How can an antibody cover exposed hydrophobic side chains without stranding the charged groups beside them? That is the problem posed by a mostly helical site on a DUF2521 family protein from Metabacillus. All structures and binding outcomes here are model predictions, and experiments might show otherwise.

Target sequence: MNEIISLKQKRHQKELKYEKRMLRELSLAEIKTEIDTCFGGFSNIVKKPVIEDGCVDFAIESFLLGAKYSKFGYLGESMNQVNKRCQIEERQIIDEMFDYFLNFGKMNDQNISFDEIYIACEFYVHNWWKQGYLKGEKRYKLRLH

Starting antibody Fv: VH: QVQLVQSGAEVKKPGSSVKVSCKASGGDFKKYIFSWVRQAPGQGLEWMGWINDFLFRDNYAQKFQGRVIITADESSNTAYMELNSLKSEDTAVYYCAKSNLLGSGGSGFFFRGAFDIWGQGTMVTVSS VL: DIVLTQTPLSLPVSLGDQASISCRSSQSLLNSNGNTYLHWYLQKPGQSPKLLIYKVSNRFSGVPDRFSGSGSGTDFTLKISRVEAEDLGVYFCSQTLEDFTYTFGAGTKLELK

Predicted complex (target, then binder):
């Protein structure tokens, strides 16, 4: 009983410490630049504070997902192979971000192709996934995890 | 500003393979879809397939499925098309062309966009 | 398989003439997202194709306003209000629909009488 609870608590604390270290690698300025890159063509929508805040949260979530799985890249798998391990989790982030834009972006009033917004979300999430993966893999190679 | 520069002309024997390169400059490679389109002498344009390496996505025309391999290398900003089991009817100019993956509201740029920049073409001659 | 039929295959003109080129699709090109991905290209002799018109009616950057595109569903038209020598060559329409594949029409050669 106590050993099981203690091991679960230790694992949770280790995950939180790792996440804190990885989040130091994230730049708010870079996130805002990528928001403009992916969604600048929809600027009337993205300039809303609630939309920008959501994009920052999705960047953080995507970055941490990439960092979480980066150990498999260090162990010899290609980035594509590692991405396939968490493909469902990444797709869930993409779908949540798309739904967020639909709910808070008022897309119906803009005559905007939903396909264009979805692929922009996919590009954005995957970009931050890759950044987290690369930073996490680098820490493993330098044994700083 | 974006330029696509292809590898030089090739002469091949039937049954062999050819790999044509397409180097992109002046843009952001990960944001592009690279298509391969061929044109036999005196004939029209025939789409072969496309790739976006960043998202790990590709698609092939059914006619070329199993014979063509389209790849890309972001580190060198280069897309490739390899055509196997060459026949004389594969004699053609092979073009790479790009469209944009990311759209600008209501313009429909992803996958179904127009080919706005074309390479100079690569003549591949298949003869015994 | 969607087939694009261009007419005429050869269009002899004099400089200054109006020219009209037809592209007909074997099925509607109206995408479920409300867009129509019908594009026009010009291939001048010895050159790569160049984009003229995208999504039926939008002129690409640098394309003179004497070029116009129109149509919907299955029937599309490219018009040149006053043909100039630089307009000579082969015109292709292209399409993509739901399956992210592309097809081209056979081409229309715009040539001097």

Numbering runs sequentially along each chain, rather than by an antibody scheme. Binder residues are marked VH or VL, and unmarked residues belong to the target. Each variant is built from the current lead, initially the starting Fv, and compared with it.

## Variant 1

VH F56 in CDR-H2 rests against N80 and H126, while the backbone of VH S107 in CDR-H3 hydrogen-bonds to E116. Does VH F56S/S107G make a better binder?

Result: Yes, it is predicted to, and it becomes the current lead. VH S56 has no lasting contact, and VH G107 only grazes G41. The binder shifts, and although some leucine packing is lost, VH K30 now hydrogen-bonds to N127, framework residue VH E74 pairs with K130, and VH F110 reaches F42. Trimming the side chains may allow a better seating, though neither edit can be credited alone.

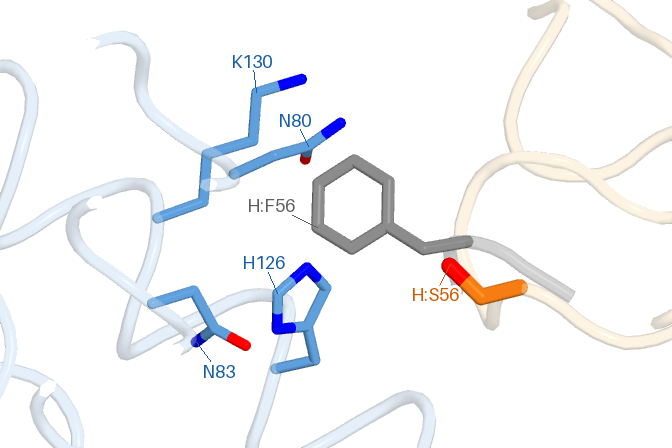
VH F56S near N80, H126 and K130, with the old side chain gray, the new one orange and target residues blue. Each close-up shows one of several predicted models, with close polar atoms joined by dashes; the discussion ignores those that don't recur across predictions.

## Variant 2

VH K31 in CDR-H1 lies against F123, and VH F110 in CDR-H3 covers F42, E116, I119 and A120. Briefly, what does VH K31A/F110R do to binding?

Result: It greatly impairs predicted binding. VH A31 still touches F123, but VH R110 keeps only E116 and I119, and VL N33 loses its hydrogen bond to E116. Putting a charge in place of a ring on a largely nonpolar patch is the likelier cause, although the edits are not separated.

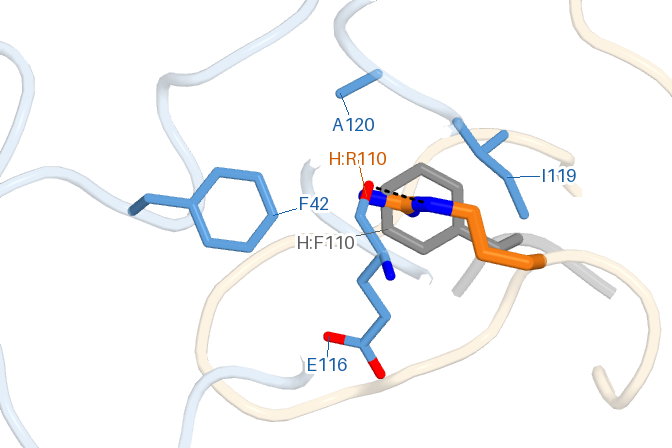
VH F110R with F42, E116, I119 and A120.

## Variant 3

VH F54 in CDR-H2 lies across F123, H126 and N127, and VL Y37 in CDR-L1 hydrogen-bonds to E116. How would you rate VH F54I with VL Y37I?

Result: Very harmful to modelled binding, most likely. The variant has no reliable placement on the target, so its contacts cannot be read. Isoleucine offers neither a flat aromatic face nor a hydroxyl, and either loss could matter.

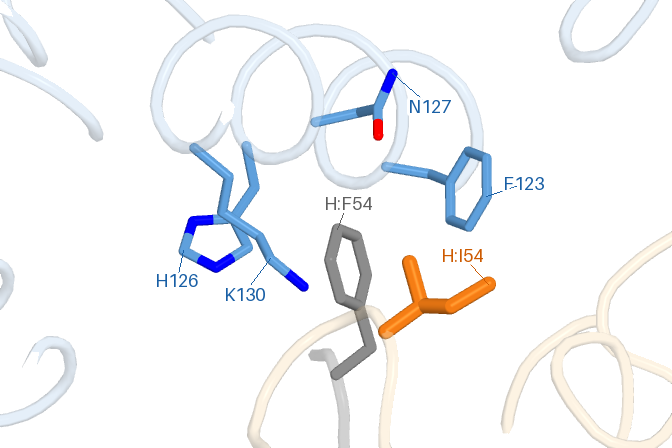
VH F54I with F123, H126, N127 and K130.

## Variant 4

VH L55 in CDR-H2 sits against E122 and F123, while VH G105 in CDR-H3 brushes G40 and G41. Would VH L55H/G105S bind less well than the current lead?

Result: Yes, it is expected to bind far less well. No dependable bound arrangement emerges. Histidine may be too polar beside F123, or serine may restrict a loop that needs glycine's flexibility.

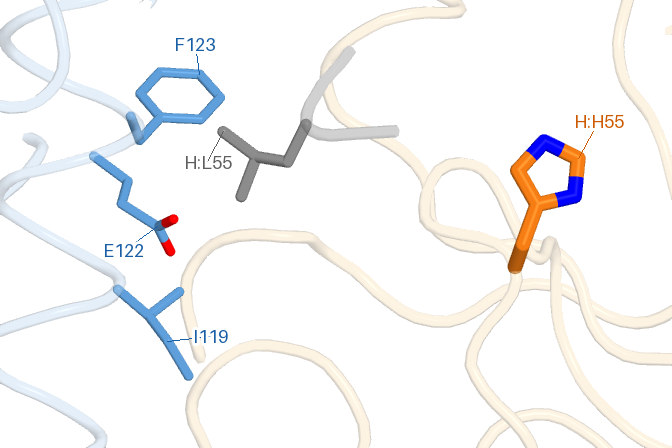
VH L55H laid onto the current lead's pose, with I119, E122 and F123.

## Variant 5

VH R57 in CDR-H2 forms a salt bridge with E122, and VH F110 covers F42, E116, I119 and A120. Does VH R57E/F110I make a better binder?

Result: No, the prediction is for a much worse one. VH E57 puts a negative charge beside E122, and VH I110 retains only E116. The binder moves, and VH R112 and VL N33 both lose their bonds to E116. Repulsion and reduced hydrophobic cover probably both contribute.

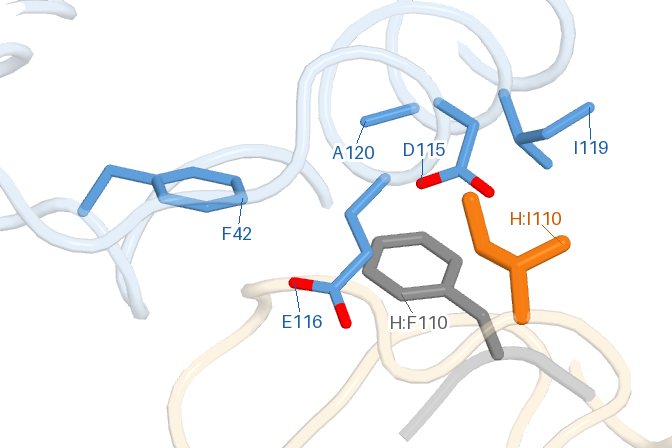
VH F110I with F42, D115, E116, I119 and A120.

## Variant 6

VH F111 in CDR-H3 touches I119, while VL N33 in CDR-L1 touches S113 and hydrogen-bonds to E116. Briefly, how does VH F111L with VL N33S affect binding?

Result: It has essentially no predicted effect, and the current lead stays. VH L111 still meets I119, and VL S33 hydrogen-bonds to S113 instead of E116. Nearby contacts are both gained and lost. Each replacement keeps the general character of the original, which may be enough here.

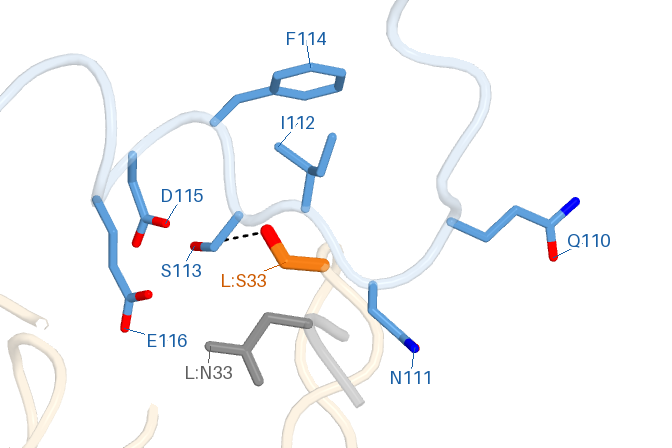
VL N33S beside the target stretch from Q110 to E116.

## Variant 7

VH F54 rests on F123, H126 and N127, and VH R57 pairs with E122. How would you rate VH F54N/R57Y?

Result: Most likely very harmful to predicted binding. The binder finds no convincing position. Asparagine cannot match the ring's broad surface, and tyrosine cannot form the salt bridge, so CDR-H2 may lose its hold in both places.

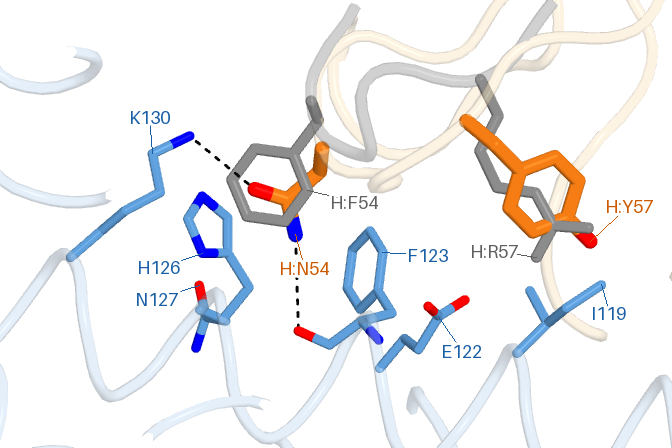
VH F54N/R57Y with I119, E122, F123, H126, N127 and K130.

## Variant 8

VH L101 in CDR-H3 lies against F123, and VL F100 in CDR-L3 lightly touches D115 and I119. Would VH L101Q with VL F100H bind less well than the current lead?

Result: Yes, far less well in the model. VH Q101 still meets F123, but VL H100 has no stable contact. The binder shifts, bringing VH R57 near the like-charged R91 and breaking the bonds from VH R112 and VL N33 to E116. Both edits add polarity near hydrophobic target residues, a plausible cause.

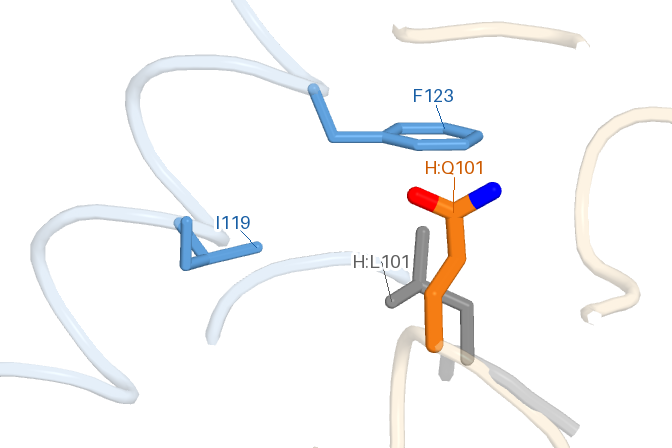
VH L101Q with I119 and F123.

## Variant 9

VH F54 spans F123, H126 and N127, while VH G107 just reaches G41. Does VH F54R/G107F make a better binder?

Result: No, it is predicted to make a far worse one, with no trustworthy pose. Isoleucine, asparagine and arginine at VH 54 now share this outcome, suggesting that the ring matters. Each comes with a second edit, however, and here the bulk of VH F107 could also interfere.

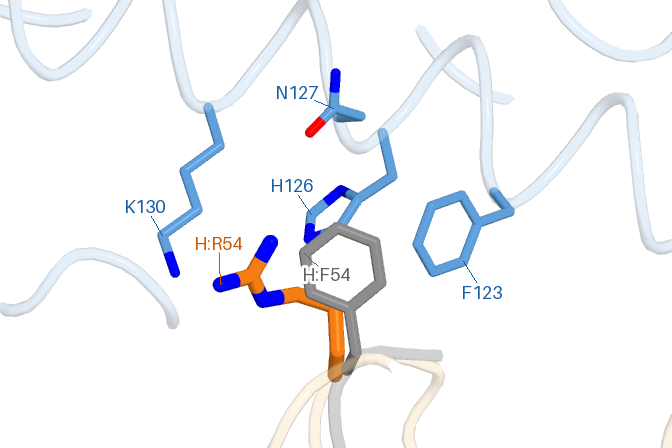
VH F54R laid onto the current lead's pose, with F123, H126, N127 and K130.

## Variant 10

VH K31 in CDR-H1 leans on F123. Briefly, what does VH K31N do to binding?

Result: It improves predicted binding, and the variant becomes the current lead. VH N31 only skims F123 and the other contacts hold, so they do not explain the gain. Removing a long, charged side chain from beside the ring may help. If so, VH F110R is the stronger suspect in variant 2.

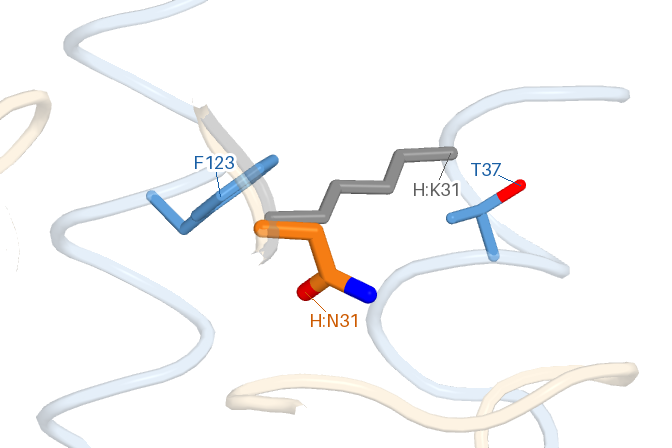
VH K31N with T37 and F123.

## Variant 11

VH K30 in CDR-H1 contacts F123 and hydrogen-bonds to N127. How would you rate VH K30R?

Result: Neutral for computed binding, most likely, so the current lead is kept. VH R30 preserves both contacts and adds a salt bridge to E34. As the binder shifts, VH L55 trades F123 for H126, VH F110 leaves F42, and VH R112 loses its salt bridge to E116. Gains and losses appear to cancel.

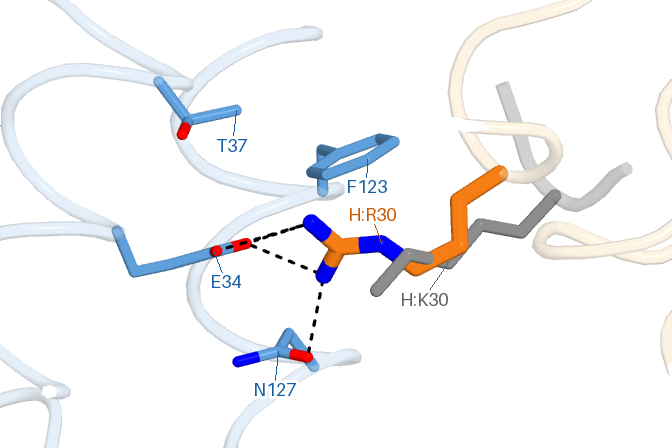
VH K30R with E34, T37, F123 and N127.

## Variant 12

In CDR-H3, VH G106 has no lasting target contact, and VH F111 touches I119. Would VH G106S/F111W bind less well than the current lead?

Result: Yes, it is expected to bind less well. Neither new residue stays in contact with the target. VH F109 gains E116, but VH F110 loses both E116 and F42, and VH L55 leaves F123. Tryptophan's bulk or the loss of glycine may reshape the loop.

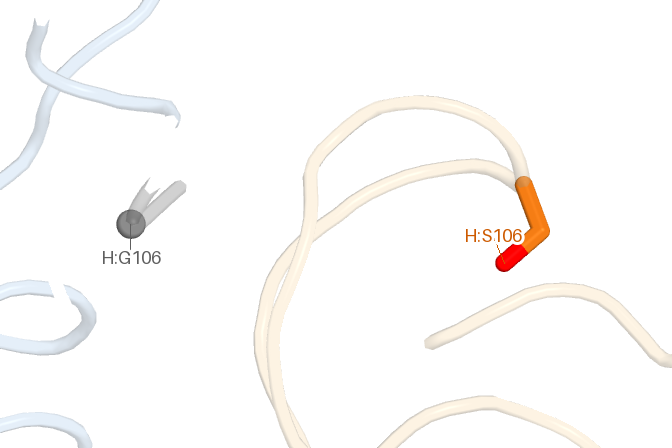
VH G106S, with the old binder laid onto the new pose and no target residue close enough to draw.

## Variant 13

VH K30 touches F123 and hydrogen-bonds to N127, while VH L101 rests on F123. Does VH K30R/L101I make a better binder?

Result: Yes, the model predicts that it does, and it becomes the current lead. VH R30 again adds the E34 salt bridge, and VH I101 covers I119 as well as F123. The binder shifts much as in variant 11, and VH F111 leaves I119. Since VH K30R alone is neutral, the gain points to VH L101I, at least alongside arginine. Isoleucine's branching probably fits this hydrophobic patch better.

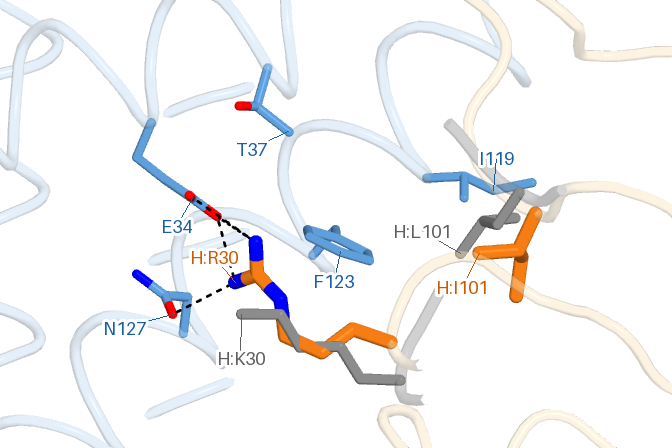
VH K30R/L101I with E34, T37, I119, F123 and N127.

## Variant 14

VH R30 pairs with E34, lies against F123 and hydrogen-bonds to N127. Briefly, what does VH R30A do to binding?

Result: It impairs predicted binding, so the current lead stands. VH A30 loses both polar bonds and scarcely reaches F123. The binder shifts, and renewed contacts from VH F110 to F42 and VL Y37 to E116 do not compensate. Since lysine and arginine perform alike, the position probably needs a long hydrogen-bond donor more than the E34 salt bridge itself.

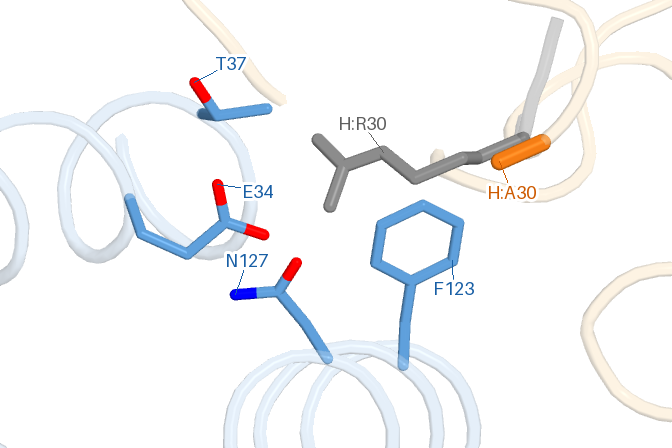
VH R30A with E34, T37, F123 and N127.

## What the target wants

The best design is variant 13, carrying VH K30R/K31N/F56S/L101I/S107G. It has a confidently modelled interface and is predicted to bind far better than the starting Fv.

Its sequence: VH: QVQLVQSGAEVKKPGSSVKVSCKASGGDFRNYIFSWVRQAPGQGLEWMGWINDFLSRDNYAQKFQGRVIITADESSNTAYMELNSLKSEDTAVYYCAKSNILGSGGGGFFFRGAFDIWGQGTMVTVSS VL: DIVLTQTPLSLPVSLGDQASISCRSSQSLLNSNGNTYLHWYLQKPGQSPKLLIYKVSNRFSGVPDRFSGSGSGTDFTLKISRVEAEDLGVYFCSQTLEDFTYTFGAGTKLELK

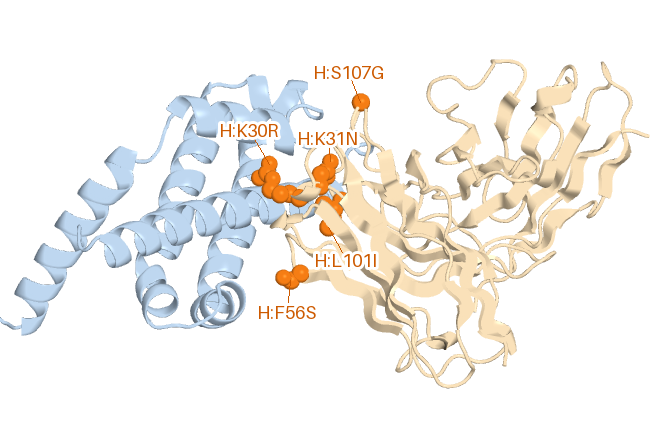
The whole final complex, with the target pale blue, the binder pale orange and the side chains that differ from the start as orange spheres.

The predictions favor hydrophobic cover over I119, A120 and F123, supplied by isoleucine at VH 101, leucine at VH 102 and phenylalanine at VH 110. In CDR-H2 they favor phenylalanine at VH 54 across F123, H126 and N127, with leucine beside it at VH 55.

Around this core, they favor a long basic residue at VH 30 reaching N127, and complementary charges: VH R57 with E122, VH R112 with D115, and VH E74 with K130. Asparagine is preferred to lysine at VH 31. Small residues suit VH 56 and VH 107, while leucine at VH 111 and serine at VL 33 are tolerated together.

The predictions argue against trimming VH 30 to alanine. With less certainty, because the evidence comes from paired edits, they also discourage replacing the rings at VH 54 and VH 110, adding polarity to the hydrophobic core, placing an acid opposite E122, and enlarging the CDR-H3 glycines or VH 111.